Researcher: This site on the bacterial regulatory protein MarR is largely helical, with aromatic and aliphatic side chains scattered among charged ones. How does a 91-residue minibinder cover the greasy patches while accommodating the charges?

The target sequence is: MLDEQTRYRLLKLLEANPELSQRQLAQALGISVGKVNFCLNALIERGLVKARNFRNSRNKLAYMYFLTPAGFEEKARVSLRYLKQKLQEYETLRSEIEELQNEARRMNVQTGEVLQEEAGQ

The starting binder is: SLAEKEEELKDQTKSLAFQFLDILDILIAQIKDDLDPEEDKETWEILDDYQEDVDYWRKEVGEAKTLKEAVKELNEVWKLIKRFLRDLKGQ

Modeller: All structures and binding effects here are model predictions, not experimental findings. Each step mutates the running best and is compared with it, and only mutations that bring a predicted gain are carried forward.

Researcher: In the binder's first helix, Q30 rests against target F66. What does Q30I do?

Modeller: It brings a large predicted loss. I30 holds no lasting contact with the target, and the binder shifts position. Isoleucine branches right beside the backbone, which may fit this spot poorly.

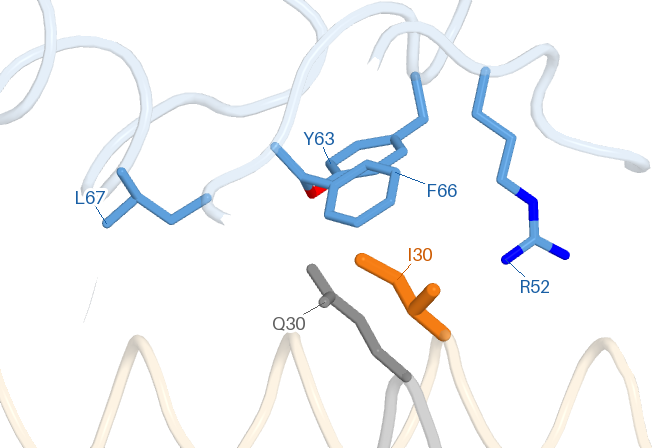
Q30I near target R52 and F66, with the old side chain gray, the new one orange and target residues blue. Dashes in these pictures mark polar contacts in a single prediction; the text follows the consensus of the predictions, so the two can differ.

Researcher: Binder L2 touches target Y90, L93, R94 and I97, and binder K5 touches L93. What about L2I with K5M?

Modeller: Predicted binding is essentially unchanged. I2 keeps the same partners and M5 adds target Y90, while binder K89 loses its salt bridge to target E73.

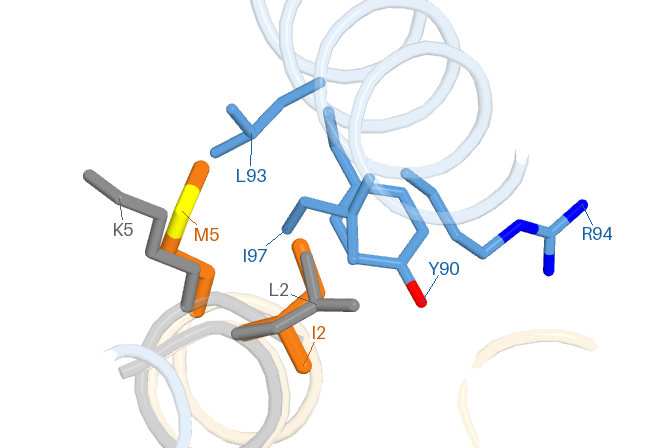
L2I and K5M beside target Y90, L93, R94 and I97.

Researcher: And I23F, where the isoleucine meets target E15 and F72?

Modeller: That is predicted to improve binding, so F23 enters the running best. It lies against target P69 and F72. Binder F20 gains target F72 and binder L9 gains target L87, though binder L16, L24 and L27 lose contacts. The benefit may come from this wider repacking.

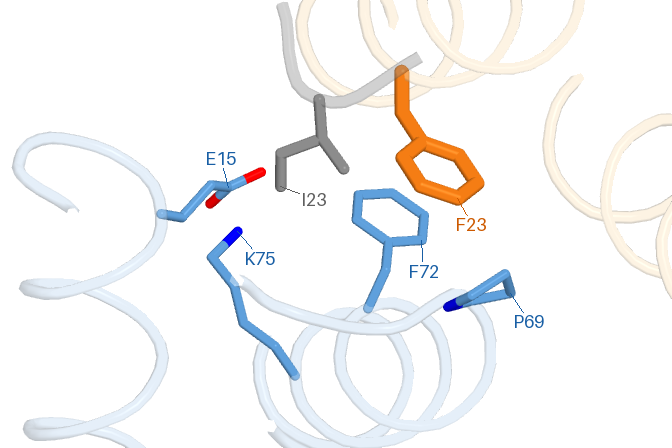
I23F beside target E15, P69 and F72.

Researcher: Next come F23Q and, in the third helix, L85V. The phenylalanine touches target P69 and F72, the leucine target E73.

Modeller: The pair gives a predicted gain, and both are carried forward. Q23 contacts target E15 and F72, V85 reaches target P69 as well as E73, and binder L16 and L24 recover their contacts. Valine may fit more snugly, but this step alone cannot assign the credit.

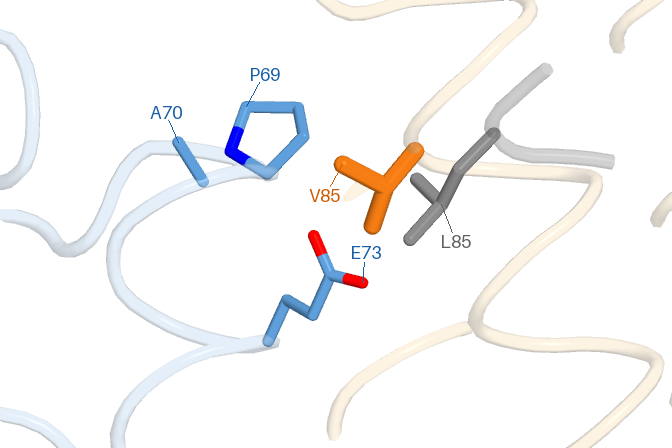
L85V beside target P69, A70 and E73.

Researcher: Binder E6 hydrogen-bonds to target Y90, and binder Q19 grazes target K75. How do E6Y and Q19Y fare?

Modeller: Together they are predicted to impair binding. Y19 forms hydrogen bonds to target E15 and K75, while Y6 still touches Y90 but loses the hydrogen bond. That bond may matter more than the new ones, although either mutation could be responsible.

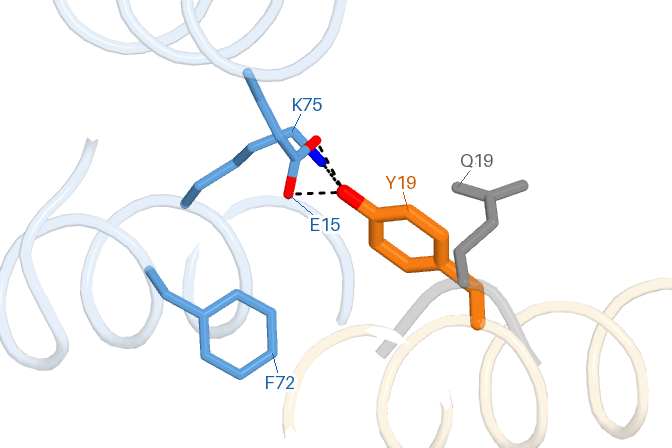
Q19Y beside target E15, F72 and K75.

Researcher: What about Q23F with L74I? The glutamine touches target E15 and F72, the leucine target L80.

Modeller: The prediction stays level. Both positions keep their partners, and F23 adds target L67 with no evident benefit.

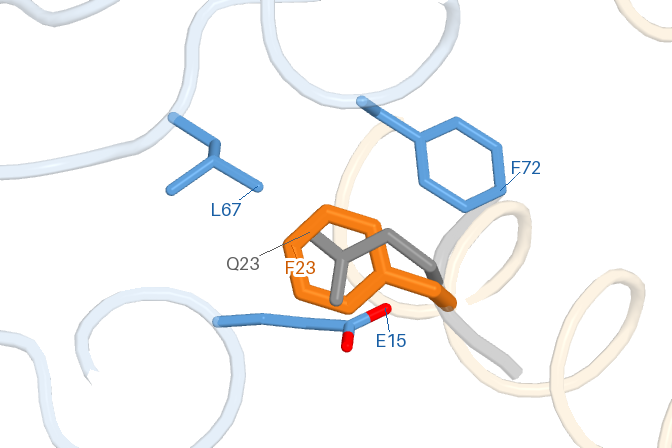
Q23F beside target E15, L67 and F72.

Researcher: And Q23F alone, starting from those same contacts with target E15 and F72?

Modeller: Again there is no clear predicted change, so Q23 stays. The ring keeps both contacts and adds target L67. Since glutamine and phenylalanine come out alike here, the earlier paired gain probably owes more to L85V.

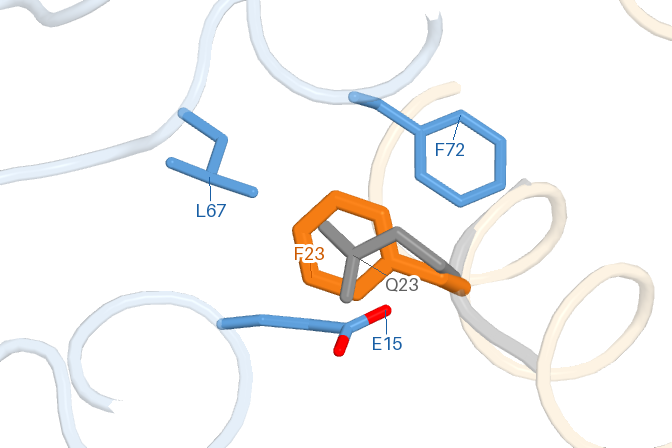
Q23F with target E15, L67 and F72 around it.

Researcher: Binder L2 now lies against target Y90, R94 and I97, and binder L24 against target F72. What do L2I and L24V do?

Modeller: They leave predicted binding about where it is. I2 lets go of R94 and binder K5 of target L93, while V24 still reaches F72. Those contacts near the helix tip appear dispensable.

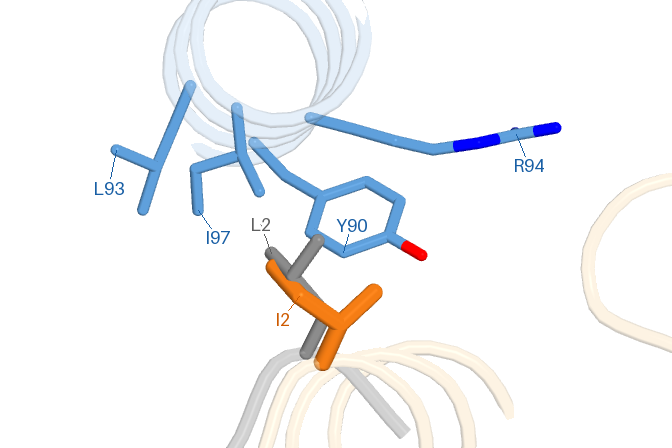
L2I beside target Y90, L93, R94 and I97.

Researcher: Binder D34 forms a salt bridge with target R52. What happens with D34E?

Modeller: Neither a gain nor a loss is predicted. The longer acid pairs with target K50 instead, so one salt bridge plausibly substitutes for the other.

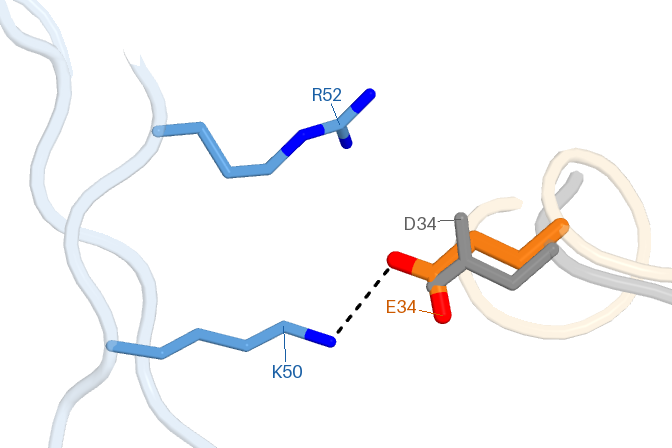
D34E beside target K50 and R52.

Researcher: What does Q30L do, replacing the glutamine that rests on target F66?

Modeller: It is predicted to be neutral. L30 touches target R52 and F66, and binder D33 forms a salt bridge with R52. Leucine is greasy like isoleucine but branches farther out, which suggests that isoleucine's problem here is shape.

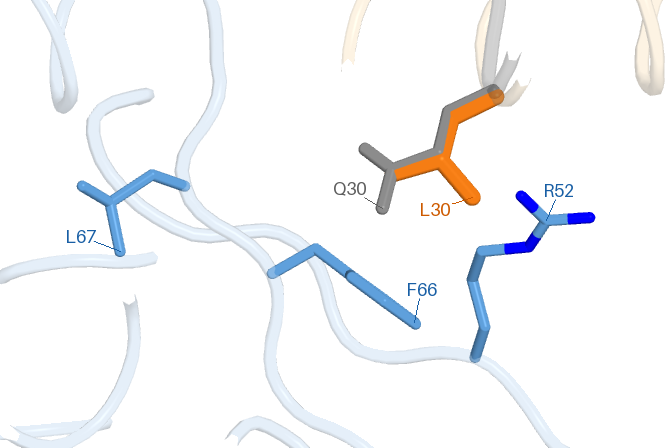
Q30L beside target R52, F66 and L67.

Researcher: Binder V85 contacts target P69 and E73, and binder L88 only brushes P69. How about V85E with L88V?

Modeller: Modelled binding hardly moves. V88 settles against P69, and E85 adds target A70 but puts its negative charge near E73. Extra packing may offset the repulsion.

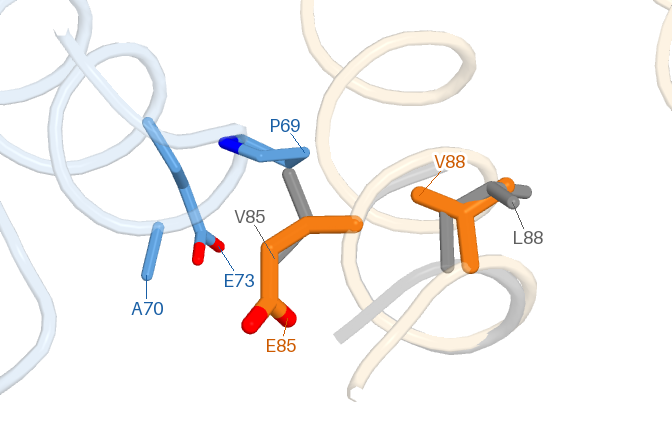
V85E and L88V beside target P69, A70 and E73.

Researcher: Binder F20 sits against target F72, A76 and S79. What follows from F20V?

Modeller: It is predicted to diminish binding sharply. V20 only skims A76, binder L24 and F84 lose contacts, and the salt bridge from binder D34 disappears. Valine is probably too short to fill the ring's space, and a new hydrogen bond from binder Q23 to target E15 does not seem to compensate.

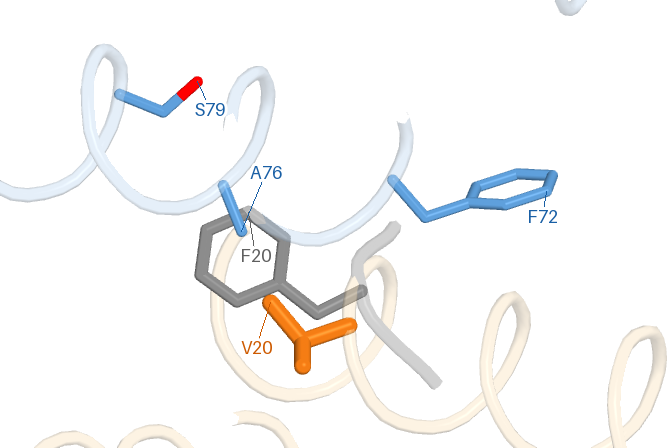
F20V beside target F72, A76 and S79.

Researcher: And F84E with V85K? Both old residues touch target P69, and the valine also touches target E73.

Modeller: The result is a predicted loss. K85 makes a salt bridge with E73 and E84 still meets P69, but binder F20, L24 and I81 all come away from target F72. Losing that packing may outweigh the new charge pair, though neither mutation can be singled out.

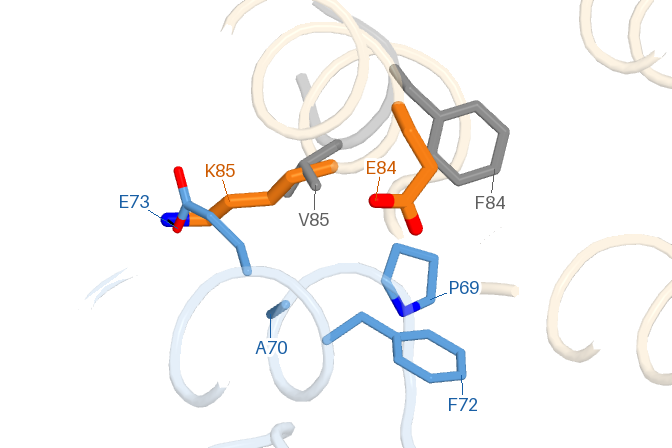
F84E and V85K beside target P69, A70, F72 and E73.

Researcher: What about Q30R, at the glutamine next to target F66?

Modeller: Predicted binding holds steady. R30 keeps the F66 contact. Like glutamine and leucine, arginine is unbranched beside the backbone, which fits the shape explanation.

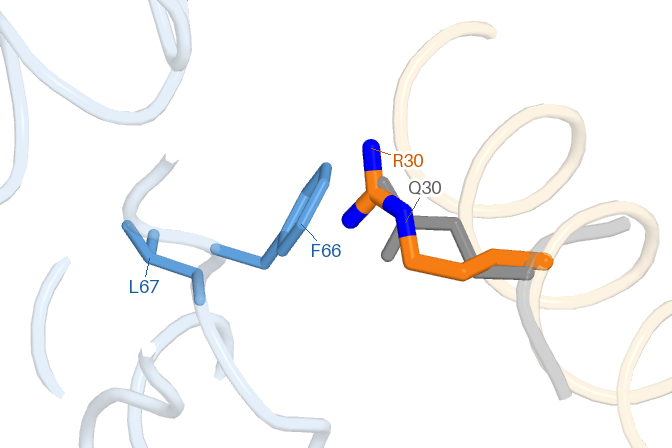
Q30R beside target F66 and L67.

Researcher: How does F20W fare, given the phenylalanine's contacts with target F72, A76 and S79?

Modeller: It makes little predicted difference. W20 keeps F72 and A76 and trades S79 for target L80, while binder L27 and L74 lose contacts. A larger aromatic ring seems able to do the same job.

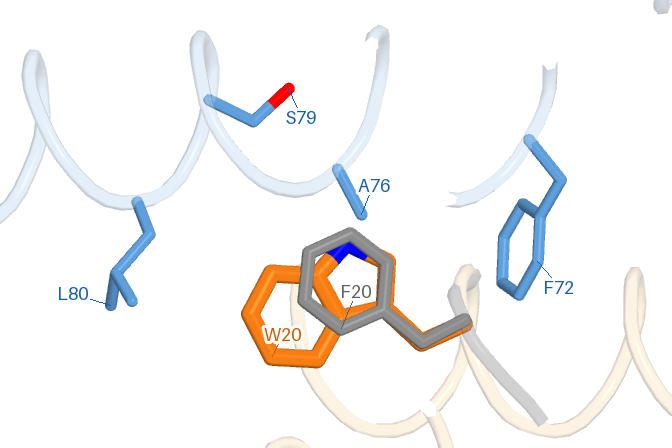
F20W beside target F72, A76, S79 and L80.

Researcher: And K5L with F20I? The lysine touches target Y90 and L93, the phenylalanine target F72, A76 and S79.

Modeller: This pair is predicted to impair binding. L5 keeps only Y90 and I20 only A76, and binder D34 loses its salt bridge. The missing ring is a likely cause, given F20V, but K5L may contribute.

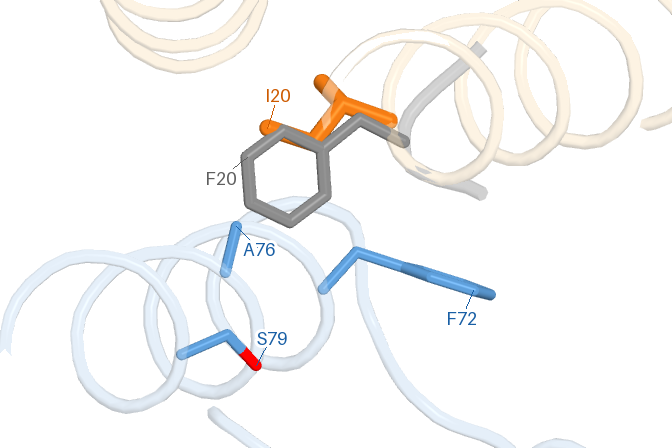
F20I beside target F72, A76 and S79.

Researcher: Which design ranks highest overall?

Modeller: The one carrying I23Q and L85V relative to the start. It shows a large predicted gain over that design, and its interface is modelled with confidence.

Its sequence is: SLAEKEEELKDQTKSLAFQFLDQLDILIAQIKDDLDPEEDKETWEILDDYQEDVDYWRKEVGEAKTLKEAVKELNEVWKLIKRFVRDLKGQ

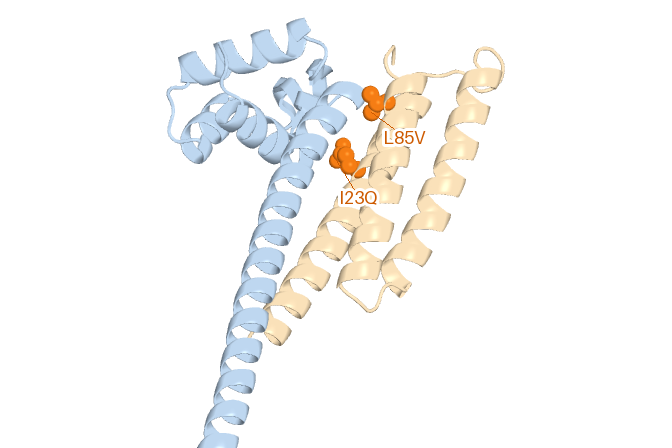
The whole complex, with the target pale blue, the binder pale orange, and the I23Q and L85V side chains as orange spheres.

Researcher: So what does this target want from a binder?

Modeller: The predictions favor two helices laying a mostly hydrophobic face along the target from P69 to I97. Binder position 20 wants an aromatic ring against target F72 and A76, with binder L24, L27 and I81 also gathered around F72. Binder L9, L16, L67, V71 and W78 extend the packing, though no mutation probes them.

On the binder, valine appears preferable to leucine at 85, near target P69 and E73. Position 23 accepts glutamine or phenylalanine, and position 30 accepts glutamine, leucine or arginine. Either acid serves at 34, facing target K50 and R52.

The predictions argue against aliphatic replacements such as valine at 20, and against isoleucine at 30. Keeping binder E6 and F84 is prudent, though that evidence comes from paired mutations. An added hydrogen bond or salt bridge does not ensure a predicted gain, especially when packing around target F72 is lost.